# Mutating a Minibinder Against Archease

The target is protein archease from a Deltaproteobacteria bacterium.

Target sequence: MRKAFYKTIDHTADIGIVVKAEDLPSLFNNAALAFFDILSGLENIDDKETVNIKVEASDLEELMVNWLGELLYLFDSDGWLFRDFQLELENTRIVATARGERFNPDKHEIRYYIKAVTYHMLELKQVNDHWIAKVIFDI

Starting binder sequence: QKIISRDEFRRIERELQEAMREALEAIGPDADKAARQAIYEEYDEDMRVLRERLGGVFRQYLISQLLARQ

Backbone model:
Amino acid sequence: MRKAFYKTIDHTADIGIVVKAEDLPSLFNNAALAFFDILSGLENIDDKETVNIKVEASDLEELMVNWLGELLYLFDSDGWLFRDFQLELENTRIVATARGERFNPDKHEIRYYIKAVTYHMLELKQVNDHWIAKVIFDI
Amino acid sequence: QKIISRDEFRRIERELQEAMREALEAIGPDADKAARQAIYEEYDEDMRVLRERLGGVFRQYLISQLLARQ
């Protein structure tokens, strides 16, 4: 594990992340960072452009799936790779500014073809003074 | 299977999210974990199928480039 805020988990034919943070906005921020770190490596993504993102849900578990699902959509549809986020979270709504660049096949390596962000074994919980989330991706 | 537009993807995505939310509401907060998990699994499968229909020209380009560079 190369970052302190998350680790990967191996689940048969899938990959997952376990993310830790001191508060909910940081938890969703760290989940997004982990997603792009496993996908391409944060160190390989330059902060050339910004994208504004809004995501809504009816609860925090749905918000996590919708948040990471939107990031997957932006990668799949437009080739966005993000390395940093400024994120506001109110109730079950996220407003964020994401910073990164468009995928360049001469620069970036894609480590996984993530097919979906899933509810499989999804966990999002507060433990004492911090938050933990577990998310499994289909590959 | 036919590739769909971004607008159609977003419409179906919203419909799947709403259907899952309605199903969860219908069984209530006290339903057992297996019942809730079944609803989530249906959503996950429907989204997987939907994402395969996304006309991701960039995604197709990426796959083509990775194969060509091997």
């Amino acid at each position: 594990m190369r970052k302190a805020f998350y680790k990967t988990i191996d689940h048969t034919a899938d990959i997952g992340i376990v993310v830790k943070a001191e508060d909910l906005p940081s938890l969703f921020n760290n989940a997004a960072l982990a997603f792009f770190d496993i996908l391409s490596g944060l160190e390989n993504i330059d902060d050339k452009e910004t994208v504004n993102i809004k995501v809504e849900a009816s609860d925090l578990e749905e918000l996590m799936v919708n948040w990471l699902g939107e990031l997957l959509y932006l990668f799949d549809s437009d080739g966005w790779l993000f390395r940093d986020f400024q994120l506001e979270l109110e109730n079950t709504r996220i407003v964020a500014t994401a910073r990164g660049e468009r995928f360049n096949p001469d620069k970036h390596e894609i480590r996984y073809y993530i097919k979906a962000v899933t509810y499989h074994m999804l966990e999002l919980k507060q433990v004492n003074d911090h938050w933990i989330a577990k998310v499994i991706f289909d590959i | 299977q036919k590739i769909i537009s971004r607008d159609e993807f977003r419409r179906i995505e919203r419909e799947l999210q709403e259907a899952m939310r309605e199903a969860l509401e219908a069984i209530g907060p006290d339903a057992d974990k297996a019942a809730r998990q079944a609803i989530y699994e249906e959503y996950d499968e429907d989204m997987r199928v939907l994402r395969e229909r996304l006309g991701g020209v960039f995604r197709q380009y990426l796959i083509s480039q990775l194969l060509a560079r091997q």

All structures and effects described here come from computation rather than experiment.

## Trial 1: Y43K and R59K

Given Y43K and R59K, the variant is expected to roughly equal the starting design in binding. Y43, in the binder's second helix, packs against target Y119, which lysine only grazes. In the third helix, R59 has no steady contact, and K59 just brushes target Y113. Binder Q17 also loses its hydrogen bond to target N66. These losses appear tolerable, but neither mutation is kept.

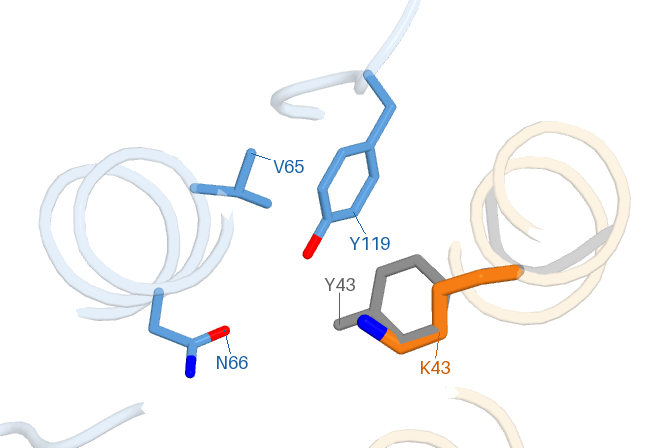
Y43K near target V65, N66 and Y119, with the old side chain in gray, the new one in orange and target residues in blue. Here and below, any dashes link polar atoms that lie close in one sampled model; the text follows the consensus of the predictions, so the two can differ.

## Trial 2: D44N

The D44N variant's affinity is estimated to be far lower than that of the starting design, which is retained. In the second helix, both aspartate and asparagine pack against target T118 and Y119 and hydrogen-bond to the Y119 backbone. The contacts therefore do not explain the drop, although the lost negative charge may matter.

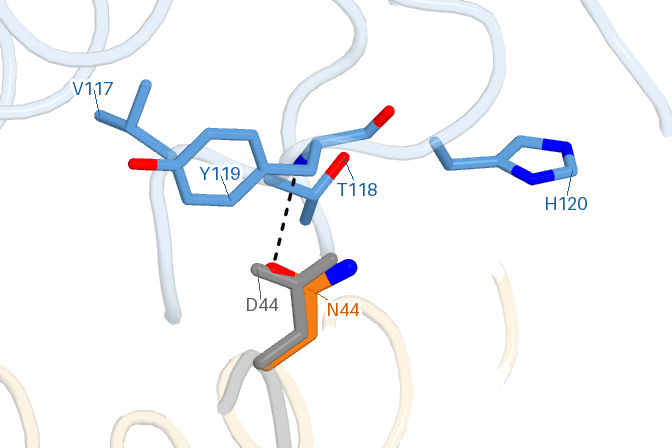
D44N beside target V117, T118, Y119 and H120.

## Trial 3: R21H and Q65W

The variant with R21H and Q65W is predicted to bind about as well as the starting design. In the first helix, R21 packs against target S58 and forms a salt bridge with E62, whereas histidine hydrogen-bonds to both. In the third, tryptophan replaces a glutamine with no steady contact and reaches target F103, P105, E109 and I110. Its added packing may offset the lost salt bridge, and the pair is set aside.

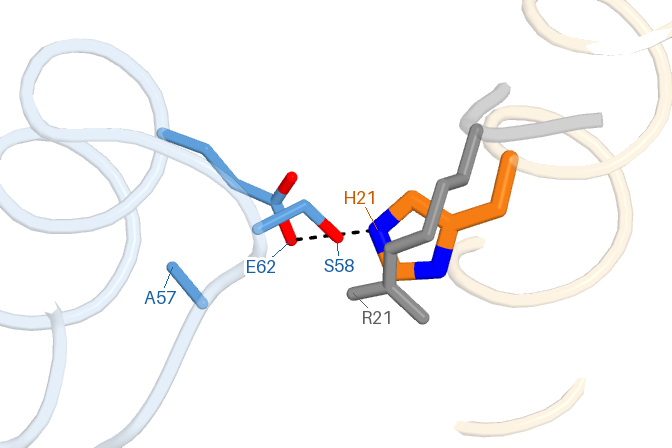
R21H beside target A57, S58 and E62.

## Trial 4: R6K and R59L

Modelled binding after R6K and R59L is better than that of the starting design. K6, in the first helix, preserves arginine's salt bridge with target D78 but gives up a hydrogen bond to the S77 backbone. L59 barely reaches target Y113. These contacts offer no clear reason for the gain, and neither mutation can take sole credit. Both are carried forward.

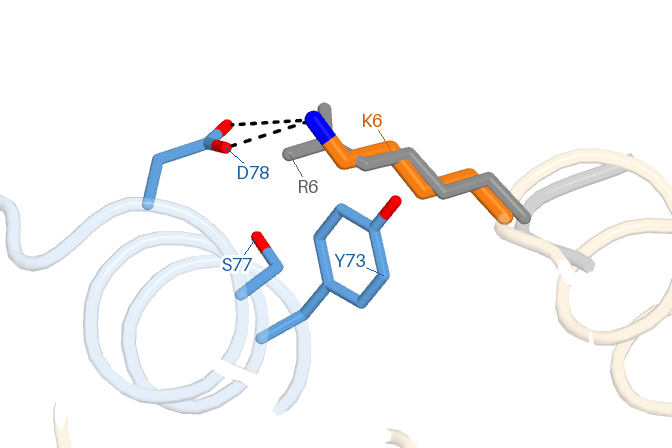
R6K beside target Y73, S77 and D78.

## Trial 5: I39V

With I39V in place, the target is predicted to be engaged about as well as by the best design so far. Neither residue makes steady contact from this second-helix position, which probably explains why removing a methyl group matters little. I39 stays.

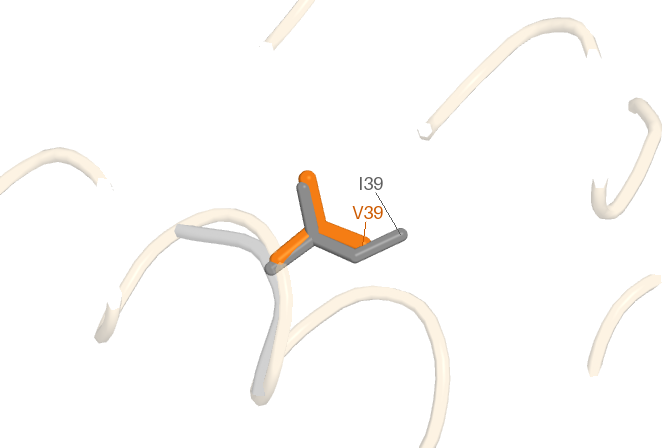
I39V, with no target residue near enough to be drawn.

## Trial 6: R10K

R10K, compared with the best design so far, is predicted to preserve affinity. Like arginine, lysine extends from the first helix to form a salt bridge with target E70 and pack against Y73. A long, positively charged side chain seems sufficient for both roles. R10 is retained.

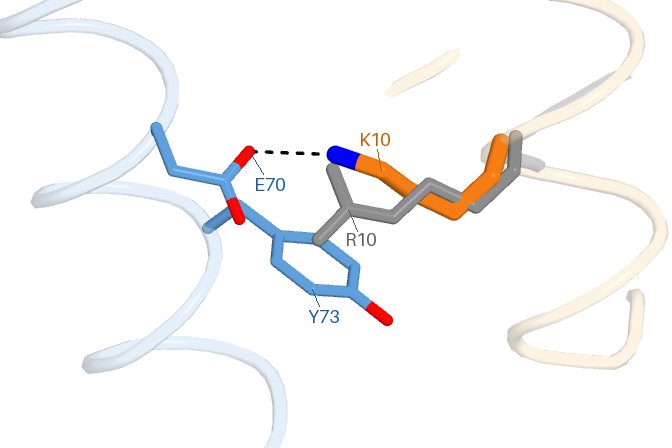
R10K beside target E70 and Y73.

## Trial 7: V57P

Given V57P, the variant is expected to match the best design so far. V57, at the start of the third helix, packs against target D78 and G79 and shares a backbone hydrogen bond with D76. Proline, which has no backbone NH, keeps only the D78 contact. The lost contacts seem to count for little at this stage, and the mutation is not adopted.

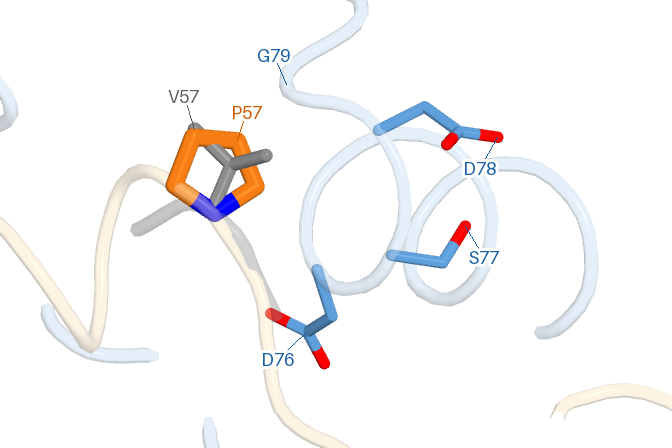
V57P beside target D76, S77, D78 and G79.

## Trial 8: Y61L

The Y61L variant's affinity is estimated to be higher than that of the best design so far. In the third helix, tyrosine packs against target F103 and P105, while leucine contacts F103, I110 and Y113. Binder V57 also gains packing against target F75 and D76 and another hydrogen bond to D76. The smaller, nonpolar leucine probably fits this hydrophobic patch better, letting the helix settle against the target. Y61L is carried forward.

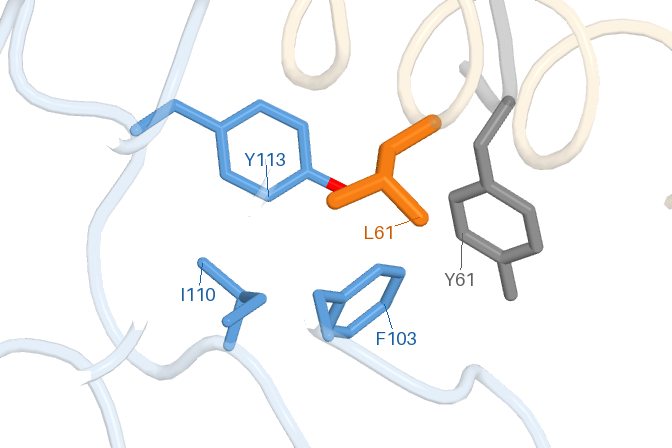
Y61L beside target F103, I110 and Y113, with the old binder superimposed on the new pose.

## Trial 9: Q17R and E18Q

The variant with Q17R and E18Q, both in the first helix, is predicted to bind about as well as the best design so far. R17 retains glutamine's hydrogen bond to target N66 and adds packing there, while position 18 makes no steady contact either way. Binder R21 gains a salt bridge with target E56. The extra contacts bring no evident benefit, and neither mutation is kept.

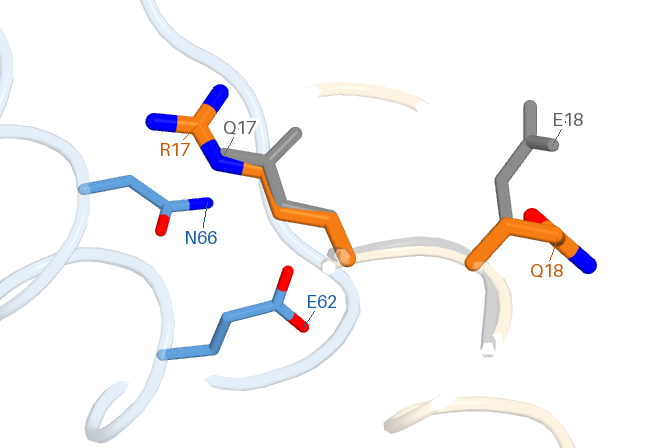
Q17R and E18Q, with target E62 and N66.

## Trial 10: L54F and L59K

Computed binding after L54F and L59K is worse than that of the best design so far, so both are dropped. At the end of the second helix, phenylalanine touches the same target residues as leucine: Y73, D76 and S77. Neither L59 nor K59 makes steady contact. The larger ring may fit less comfortably, but the contacts do not identify a cause.

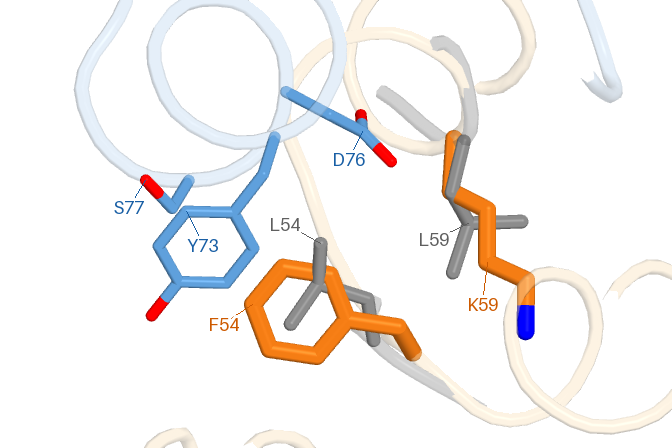
L54F and L59K, with target Y73, D76 and S77.

## Trial 11: L61K

With L61K in place, the target is predicted to be engaged less well than by the best design so far. Leucine's packing against target F103, I110 and Y113 dwindles to a glancing contact with F103. Binder V57 loses a hydrogen bond to target D76, and binder F58 loses contact with target L39 and L72. A charged side chain appears to suit this hydrophobic patch poorly, unsettling its neighbors too. L61 stays.

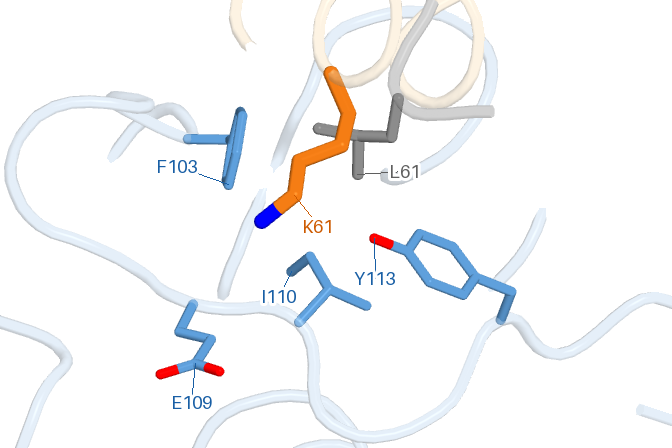
L61K beside target F103, E109, I110 and Y113.

## Trial 12: S5G and L54F

S5G with L54F, compared with the best design so far, is predicted to reduce affinity. Position 5, in a binder loop, makes no steady contact, and F54 again keeps leucine's partners. However, binder F58 loses target L39 and I114, and binder L61 loses target Y113. Two setbacks involving L54F suggest that its bulk is unfavorable, though it is never tested alone. Both mutations are discarded.

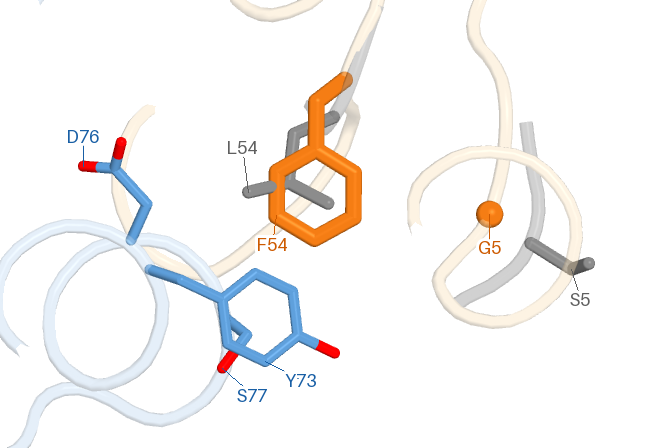
L54F and S5G, with target Y73, D76 and S77.

## Trial 13: Y40T

Given Y40T, the variant is expected to roughly equal the best design so far. Threonine still packs against target Y119 from the second helix, although binder M20 loses contact with target E62. An aromatic ring seems unnecessary here, but with no predicted gain, Y40 remains.

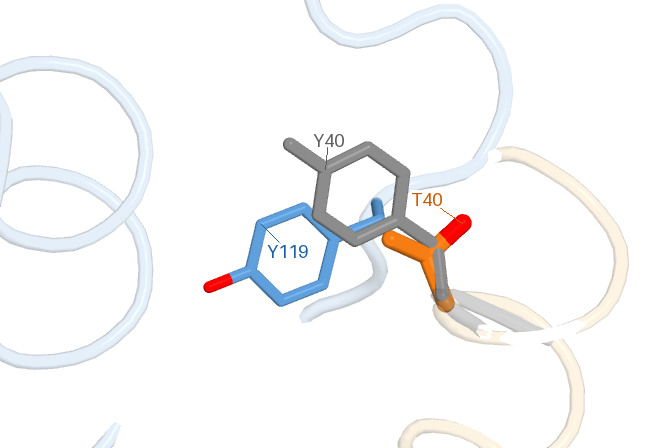
Y40T beside target Y119.

## Trial 14: E13R and L59K

With E13R and L59K, affinity is estimated to be far lower than that of the best design so far. In the first helix, E13 lies near the like-charged target E70, and arginine turns this pairing into a salt bridge. K59 makes no steady contact. Meanwhile, binder L54 and V57 lose their packing against target D76, and V57 loses a hydrogen bond to it. These losses may outweigh the new bridge, though either mutation could be responsible. Neither is kept.

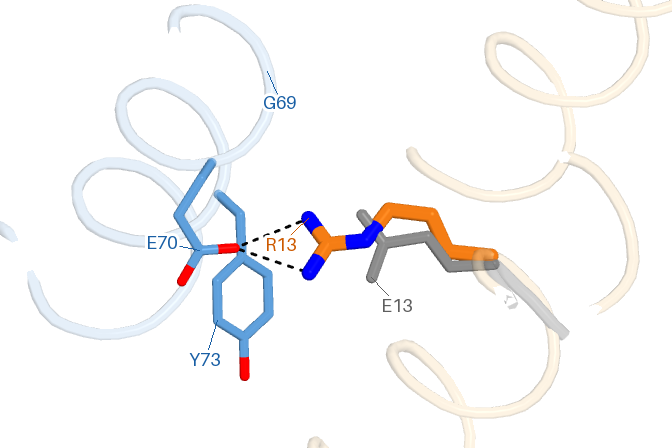
E13R beside target G69, E70 and Y73.

## Trial 15: R10L and R51E

The variant with R10L and R51E is predicted to bind worse than the best design so far. L10 still packs against target Y73 but cannot form the salt bridge with E70. In the second helix, R51 hydrogen-bonds to the target's G69 backbone and packs against L72; glutamate instead touches K115 and lies near the negatively charged D76. Both mutations plausibly weaken charge complementarity with this acidic surface, and both are dropped.

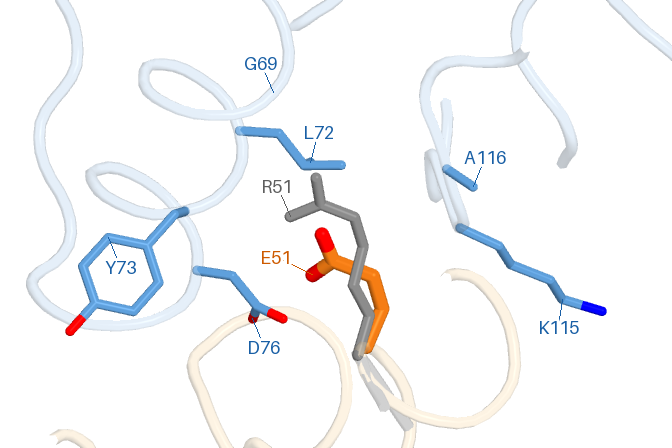
R51E beside target G69, L72, Y73, D76, K115 and A116.

## Trial 16: V57A

Modelled binding after V57A is worse than that of the best design so far, so valine stays. V57 now packs against target F75, D76 and F103 and hydrogen-bonds to D76 through its backbone, whereas alanine touches only S77. Binder L54 also loses target D76, and binder F58 loses target L39 and L72. Alanine may be too small to hold this region in place. Proline, closer to valine in size, is tolerated in trial 7, although that comparison precedes Y61L.

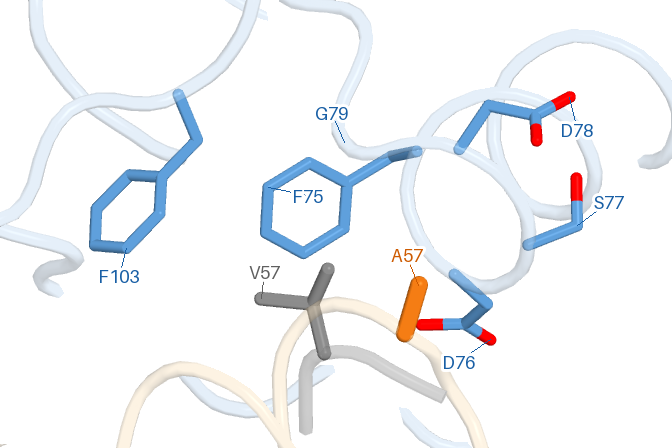
V57A beside target F75, D76, S77, D78, G79 and F103.

## What the Target Wants

The best design overall comes from trial 8 and carries R6K, R59L and Y61L. It is predicted to bind far better than the starting design, with a confidently modelled interface.

Final binder sequence: QKIISKDEFRRIERELQEAMREALEAIGPDADKAARQAIYEEYDEDMRVLRERLGGVFLQLLISQLLARQ

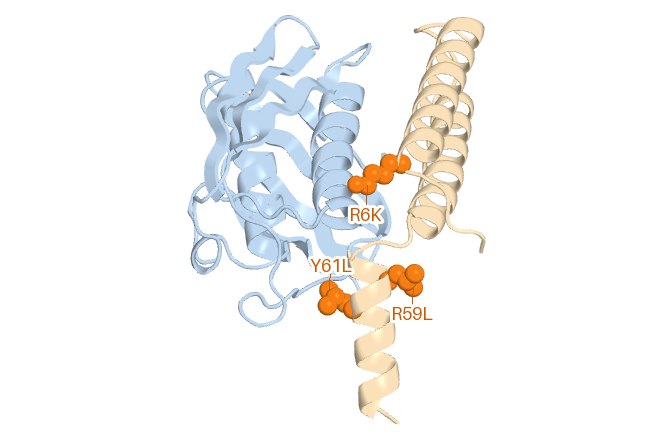
The final complex, with the target in pale blue, the binder in pale orange and the side chains that differ from the start as orange spheres.

The predictions favor a nonpolar cluster of binder L54, V57, F58 and L61 against the target surface around Y73, F75, F103, I110 and Y113, with backbone hydrogen bonds to D76. Fit appears to matter more than bulk: leucine is preferred to tyrosine or lysine at 61, valine to alanine at 57, and probably leucine to phenylalanine at 54.

Around this cluster, the favored design places positive side chains at binder positions 6, 10 and 21, opposite target D78, E70 and E62, and arginine at 51 against G69 and L72. Beside target T118 and Y119, aspartate is strongly preferred to asparagine at binder position 44, while positions 40 and 43 seem more permissive.

The predictions argue against neutralizing binder D44, putting lysine at 61, or removing both positive charges at 10 and 51. They also caution against restoring a charge at 59, although L59K is only tested alongside other mutations. An added salt bridge is no guarantee of better predicted binding, especially when contacts around target D76 are lost.